# An antibody Fv against a DUF5666 protein

Let's begin with the surface the antibody covers. On our target, a DUF5666 domain-containing protein from Nitrospirota, it is a patch of strands bearing hydrophobic and aromatic side chains, with charged residues among them and in the adjoining loops.

The target sequence: MAKNGLRFTTTGLFLLTVLWLCSMASAKDQEPFHVLGTVTSIDAKHIEVKTAKGSVVSLLLTKQVKYKNKGNPKSLDPPAVGDRVIIEASKDEKNKKVIATVVHYSAMRNAPPSR

The starting Fv: VH: QVQLVQSGAEVKKPGSSVKVSCKASGGRFSDHYLHWVRQAPGQGLEYLGYIYPILDEINYNEKFKGRVTITADKSTSTAYMELSSLRSEDTAVYYCARIDYPVVGPGGSYWGQGTMVTVSS VL: DVVMTQSPLSLPVTLGQPASISCRSSQSLQESDVYAFFYWFQQRPGQSPRRLIYKVSNRSSGVPDRFSGSGSGTDFTLKISRVEAEDVGVYYCMQMYEMVLTFGQGTKLEIK

Folding the sequences together gives this model.
């Protein structure tokens, strides 16, 4: 019958906890936010919006952008200059860009006649 | 769970200033509108203004413009409201509130516990 | 400036009976205006306000179905189908327009 002494090591547990803590720090900048204002310009790549406080926010339009017109819900058309918008946006901190994902507006252009 | 925790009650003399803090936890801070509202004893709710930290957008109720300053510290998820040139009429409970825009869904509505500010000579 | 006018300002109600609170806005809430939203808030004694109704008629989570909101344009109504003791407090209508909040004067609901 052989007697064995106690053998253990604690070094491995410490490394796993440190790695887990480091991975949680990096996910802050991807949540959508809202930009409210009046369209001052729009083209295929950009929409510019003047806020109620007078600031101009320029947002990137991608091919994935969605347009939602409350005044004509079946329309996929973008807003026009002068339309009031609520834009769901995200911020690309690496490139310092604001990206429009959904543009909400309300216009009666091309809506069926009410009669 | 989103919580807004405000600084403690304050007693102030007329002509001085007060700065109330509002610390947000349990949710994102900078991409939400944070509002300040006060309520004098036995009275209704009165709007002071808002801050939208992600765009550095601030709006004040015209009644308080020139006396109220609203700021935010994104690194601590804390907003501040400072009211200067205090009068006895400024005696009130001061609330911060996050009231989300209900575009996609209901959005949140979260209120701090309130901060009693008493202005007396 | 938008003005929100509530009626009545004091509302004594017998327990178990219905209650109705009116709110009139000086600015019409048009469905075509993407910036305009209408709410009802409840403030129980000694508590912070809580949201009851958003977008005119939608109950917030945890709000009993005895509460209902309705209205359009300038005229809005909060109804309580059967008043309970826990409903005591002050009720505020509120318009959010371009993120600026405008409150009515409040309606104090009491059990008589």
């Amino acid at each position: 019958m052989a007697k064995n002494g106690l053998r253990f090591t604690t070094t491995g547990l410490f490394l796993l906890t440190v790695l887990w803590l480091c991975s949680m720090a990096s996910a802050k900048d991807q949540e959508p936010f809202h930009v409210l204002g009046t369209v001052t310009s729009i083209d295929a790549k950009h929409i510019e919006v003047k806020t109620a406080k007078g600031s101009v926010v320029s947002l990137l339009l991608t091919k994935q952008v969605k347009y939602k017109n409350k005044g004509n819900p079946k329309s996929l058309d973008p807003p026009a200059v002068g339309d009031r918008v609520i834009i769901e946006a995200s911020k690309d901190e690496k490139n310092k860009k604001v990206i429009a994902t959904v543009v909400h507006y309300s216009a009666m252009r091309n809506a069926p006649p009410s009669r | 769970q989103v919580q807004l925790v405000q600084s403690g009650a304050e007693v102030k003399k007329p002509g001085s200033s007060v700065k109330v803090s509002c610390k947000a936890s349990g949710g994102r801070f900078s991409d939400h509108y944070l509002h300040w509202v006060r309520q004098a004893p036995g009275q209704g709710l009165e709007y002071l203004g808002y801050i939208y930290p992600i765009l550095d957008e601030i709006n004040y109720n015209e009644k308080f413009k020139g006396r109220v300053t609203i700021t935010a510290d994104k690194s601590t998820s804390t907003a501040y409201m400072e009211l200067s040139s205090l009068r006895s009429e400024d005696t009130a409970v001061y609330y911060c509130a996050r009231i989300d825009y209900p575009v996609v869904g209901p959005g949140g509505s979260y209120w701090g516990q309130g901060t009693m500010v008493t202005v007396s000579s | 400036d938008v003005v929100m006018t509530q009626s009545p300002l004091s509302l004594p109600v017998t327990l178990g009976q219905p209650a109705s609170i009116s709110c009139r806005s000086s600015q019409s809430l048009q469905e075509s205006d993407v910036y305009a939203f209408f709410y009802w808030f409840q403030q129980r004694p000694g508590q912070s306000p809580r949201r009851l109704i958003y977008k005119v008629s939608n109950r917030s989570s945890g709000v009993p179905d005895r509460f209902s909101g309705s209205g359009s344009g300038t005229d809005f109504t909060l109804k309580i189908s059967r008043v309970e003791a826990e409903d005591v407090g002050v009720y505020y209508c509120m318009q959010m327009y371009e993120m600026v909040l405008t409150f009515g004067q409040g309606t104090k609901l009491e059990i008589k």

Numbering runs sequentially along each chain. Every structure and every effect on binding here comes from a computer prediction, with nothing measured.

At the start, heavy Tyr52, Ile54 and Leu55 gather around target Phe33, while heavy Tyr101 and Val103 reach target Ile86. Light Val34 and Tyr35 cover the target strand from Arg84 to Ile86, and light Asp33, Tyr97 and Glu98 make polar contacts with that arginine. Each candidate is built on the best design so far, which we'll call the working design.

## Heavy R28S

We begin with heavy R28S, in CDR-H1, which is predicted to be neutral. The arginine lies against target Glu31 and forms a salt bridge with it, whereas serine makes no lasting contact. That charge pair apparently contributes little, as is common when water competes for both partners.

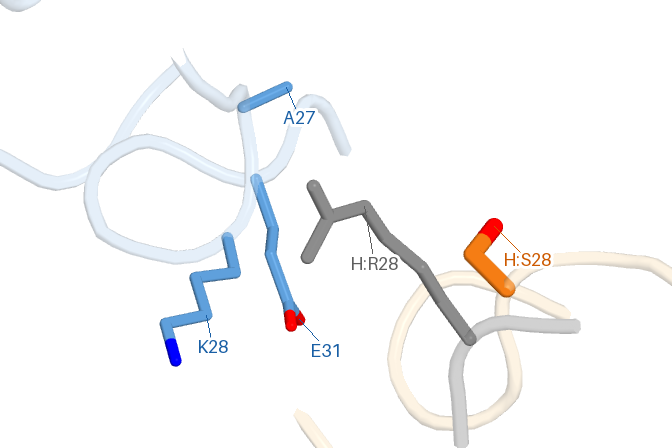
Heavy R28S near target Ala27, Lys28 and Glu31, with the old side chain gray, the new one orange and target residues blue. The close-ups each come from a single predicted structure, whose polar contacts are dashed; the description keeps to bonds found in a majority of the models.

## Light V100I

Light V100I, in CDR-L3, scores level with the working design. Neither valine nor isoleucine settles against the target, so the extra carbon presumably has nothing there to cover.

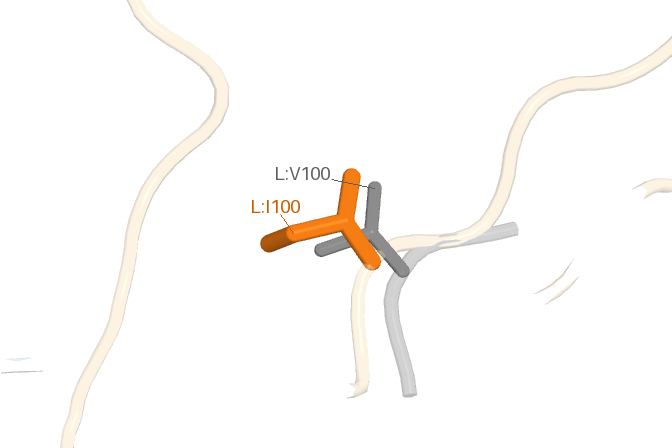
Light V100I, with no target residue near enough to draw.

## Light Q30P and S32D

This candidate pairs light Q30P with S32D in CDR-L1, and the predicted effect is neutral. Light position 30 has no stable target contact before or after. Light Asp32 keeps the serine's backbone hydrogen bond to target Ser106, a kind of bond that needs no particular side chain.

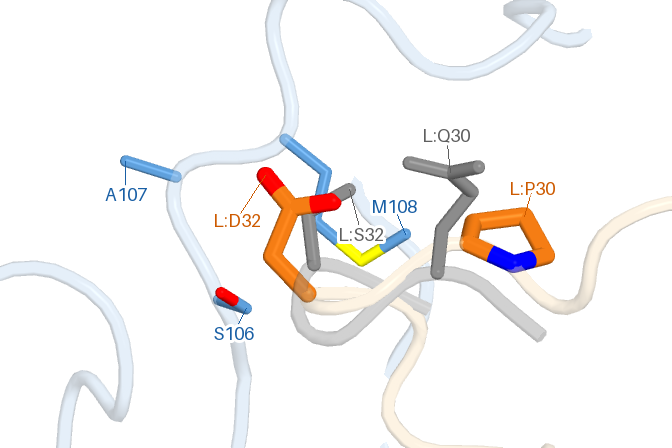
Light Q30P and S32D with target Ser106, Ala107 and Met108.

## Heavy V103L and V104S

In CDR-H3, heavy V103L and V104S together score above the working design. Heavy Leu103 keeps the valine's packing against target Ile86 and His104 and also reaches Glu88. Heavy Val104 only grazes that glutamate, but serine hydrogen-bonds to it. Nearby, heavy Tyr101 gains contact with target His34.

A longer hydrophobic side chain may fill the space better, and a hydroxyl suits a carboxylate better than a methyl does. Since the mutations arrive together, we cannot divide the credit. Both enter the working design.

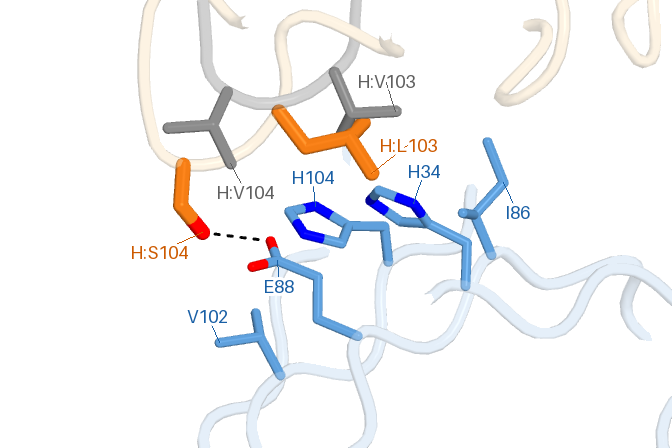
Heavy V103L and V104S with target His34, Ile86, Glu88, Val102 and His104.

## Light Y35P

Light Y35P, in CDR-L1, is predicted to be deleterious. The tyrosine lies across target Leu36, Arg84, Val85 and Ile86, and hydrogen-bonds to the backbone of target Gly37 and Val85. Proline loses those bonds and sits instead against target Ile86, His104 and Tyr105. Heavy Tyr101 and Leu103 also lose some of their earlier contacts, suggesting that the disturbance spreads. We keep the tyrosine.

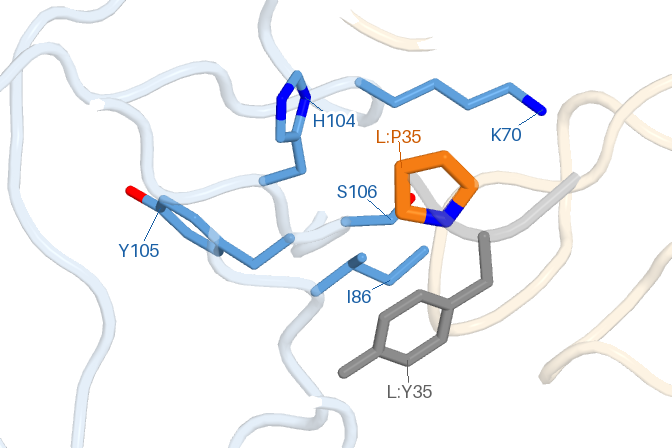
Light Y35P, with the old binder laid onto the new pose, near target Lys70, Ile86, His104 and Tyr105.

## Heavy Y101S and light E31D

Combining heavy Y101S with light E31D makes no appreciable difference to the prediction. Heavy Tyr101 rests on target His34, Leu36 and Ile86, while serine just brushes His34. Light Asp31 loses the glutamate's backbone hydrogen bond to target Lys70. Neighbours may compensate, as heavy Leu103 now meets target His34 and light Met99 meets target Leu36.

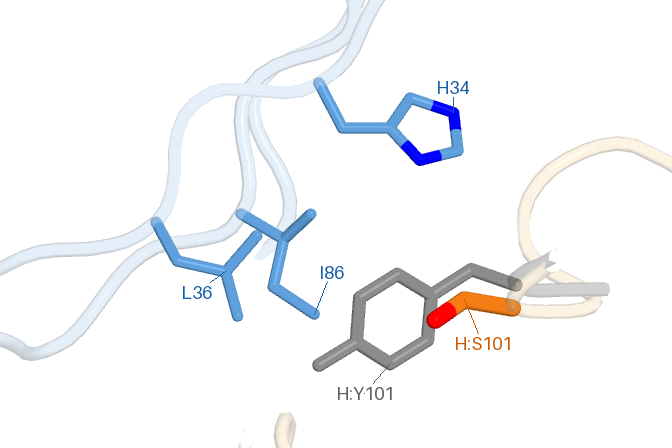
Heavy Y101S with target His34, Leu36 and Ile86.

## Light S32D

On its own, light S32D scores about the same as the working design. This time the backbone hydrogen bond to target Ser106 fades to a glancing contact, so that bond seems dispensable.

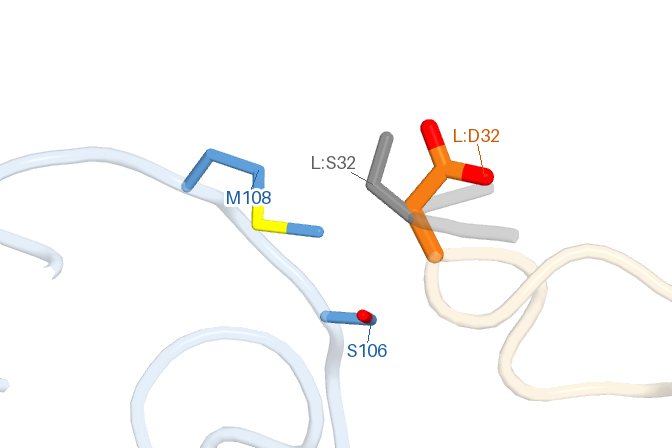
Light S32D beside target Ser106 and Met108.

## Light Y35F

For light Y35F, the prediction is neutral. Without the hydroxyl, the hydrogen bonds to target Gly37 and Val85 disappear, yet the ring still covers target Leu36, Arg84, Val85 and Ile86. This separates the two parts of tyrosine, and suggests that the ring matters more here than the hydroxyl.

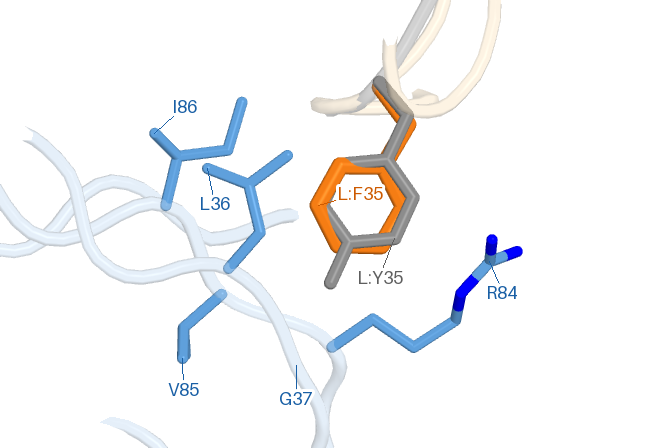
Light Y35F with target Leu36, Gly37, Arg84, Val85 and Ile86.

## Heavy Y101F

The same substitution in CDR-H3, heavy Y101F, scores on a par with the working design. Phenylalanine holds on to target His34 but gives up Leu36 and Ile86, and light Met99 again moves onto target Leu36. The tyrosine's wider packing appears replaceable.

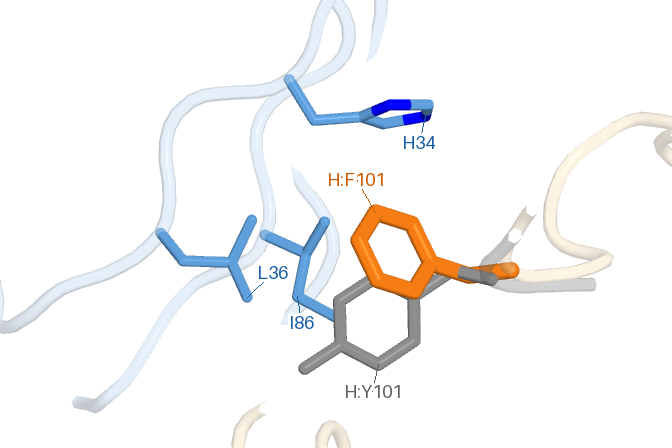
Heavy Y101F beside target His34, Leu36 and Ile86.

## Heavy R28L

Heavy R28L is predicted to be neutral. In the current working design the arginine only skims target Glu31, and leucine does likewise. Together with the serine result, this points to a tolerant position at the rim.

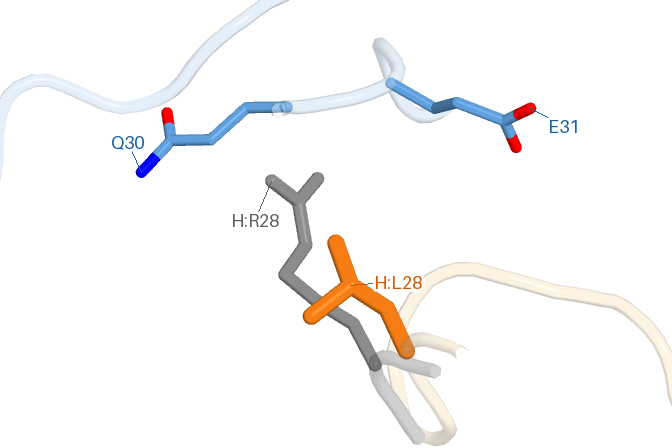
Heavy R28L near target Gln30 and Glu31.

## Light Y35E

With light Y35E, the candidate scores below the working design. Glutamate forms a salt bridge with target Arg84 and still touches Leu36 and Ile86, but loses the tyrosine's packing on target Val85 and its bonds to the target backbone. Light Tyr97 also loses its hydrogen bond to target Arg84. A new charge pair seems a poor trade for an aromatic ring on this largely hydrophobic patch.

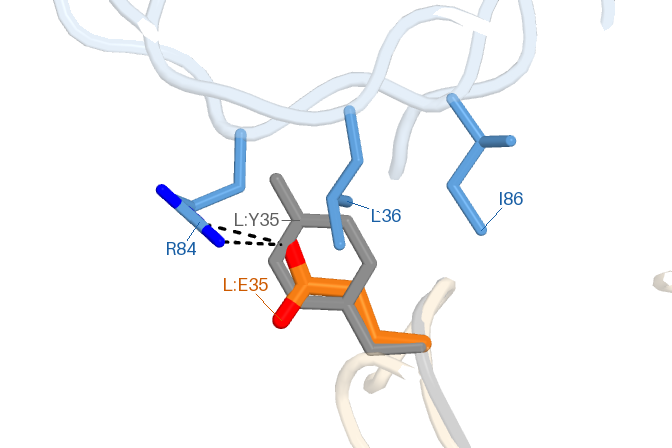
Light Y35E, with the old binder laid onto the new pose, beside target Leu36, Arg84 and Ile86.

## Heavy H32F

Back in CDR-H1, heavy H32F leaves the prediction essentially unchanged. Histidine makes only a marginal contact with target Glu31, and phenylalanine finds no steady partner, so there appears to be little to lose.

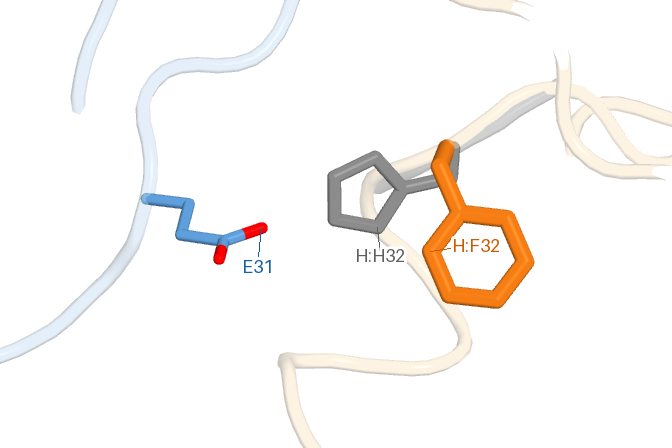
Heavy H32F near target Glu31.

## Light A36E

Light A36E, in CDR-L1, comes out neutral in the prediction. Alanine and glutamate both hardly reach target Lys70. Contacts do appear elsewhere, including a salt bridge from heavy Arg98 to target Asp29 and a backbone hydrogen bond from heavy Ser104 to target Glu88, but they bring no net gain. The alanine stays.

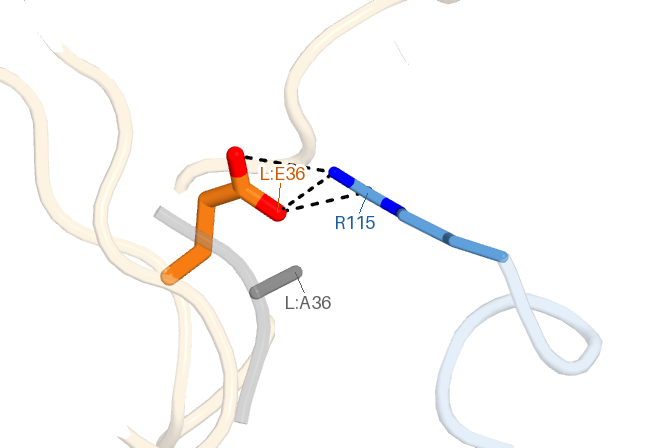
Light A36E with target Arg115.

## Light Y35R

The prediction for light Y35R is deleterious. Of the tyrosine's partners only target Arg84 remains, which puts two positive charges close together. Repulsion may add to the cost, but since glutamate and proline also fare poorly and phenylalanine is tolerated, the likely common cause is the missing aromatic ring.

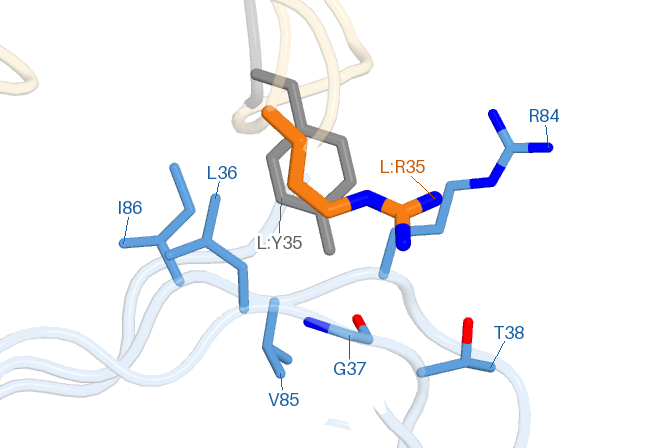
Light Y35R with target Leu36, Gly37, Arg84, Val85 and Ile86.

## Light S32I

Light S32I is predicted to be beneficial, and joins the working design. The serine's backbone hydrogen bond to target Ser106 goes, and isoleucine makes no persistent contact in its place. Heavy Arg98 gains a salt bridge to target Asp29, and heavy Ser104 a backbone hydrogen bond to target Glu88. However, both also appear with the neutral light A36E, so the contacts do not explain this gain.

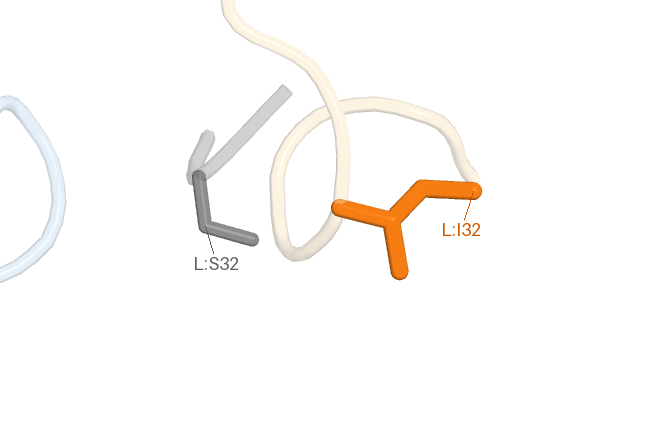
Light S32I, with the old binder laid onto the new pose and no target residue near enough to draw.

## Heavy Y101P

Heavy Y101P scores far above the working design, and we carry it forward. Proline keeps the tyrosine's contacts with target His34 and Ile86 and lets go of Leu36. Elsewhere, heavy Leu55 meets target Val57, heavy Asp100 meets target Glu31, and light Glu31 makes a backbone hydrogen bond to target Lys70. Light Asp33 loses its salt bridge to target Arg84.

Phenylalanine is neutral here, as is serine in its paired candidate, so simply shedding bulk is an unlikely explanation. Proline restricts the backbone, and may hold CDR-H3 in a shape that fits these strands.

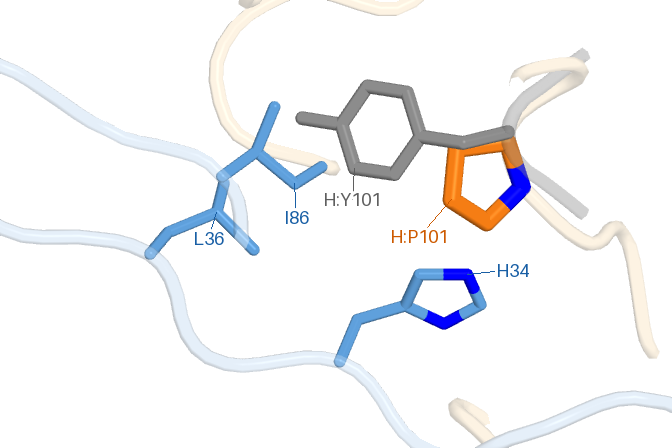
Heavy Y101P with target His34, Leu36 and Ile86.

## Heavy Y101P, V103L and V104S with light S32I

This last candidate is the best of the series. It carries these four mutations and scores far above the starting design, with a confidently predicted interface.

Its sequence: VH: QVQLVQSGAEVKKPGSSVKVSCKASGGRFSDHYLHWVRQAPGQGLEYLGYIYPILDEINYNEKFKGRVTITADKSTSTAYMELSSLRSEDTAVYYCARIDPPLSGPGGSYWGQGTMVTVSS VL: DVVMTQSPLSLPVTLGQPASISCRSSQSLQEIDVYAFFYWFQQRPGQSPRRLIYKVSNRSSGVPDRFSGSGSGTDFTLKISRVEAEDVGVYYCMQMYEMVLTFGQGTKLEIK

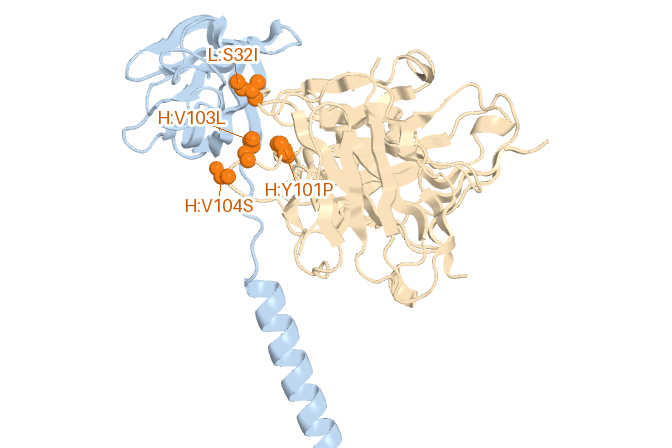
The whole final complex, with the target pale blue, the binder pale orange and side chains that differ from the start as orange spheres.

So what does this target want from a binder? The predictions favor hydrophobic cover around target Ile86, supplied by both chains. Light position 35 calls for an aromatic ring, either tyrosine or phenylalanine. In CDR-H3, they favor proline at heavy 101 against target His34 and Ile86, along with the pair of leucine at heavy 103, over target Ile86 and His104, and serine at heavy 104, hydrogen-bonded to target Glu88.

At light 32, isoleucine is preferred for reasons that remain unclear, although in the final complex it does rest against target Lys70. Heavy Tyr52 and Ile54 cover target His34 and Phe33, and light Tyr97 and Glu98 engage target Arg84, but no candidate tests those binder positions.

The predictions argue against proline, glutamate or arginine at light 35, and against trusting a salt bridge for its own sake. Losing one at heavy 28 is neutral, and gaining one at light 35 does not make up for the aromatic ring.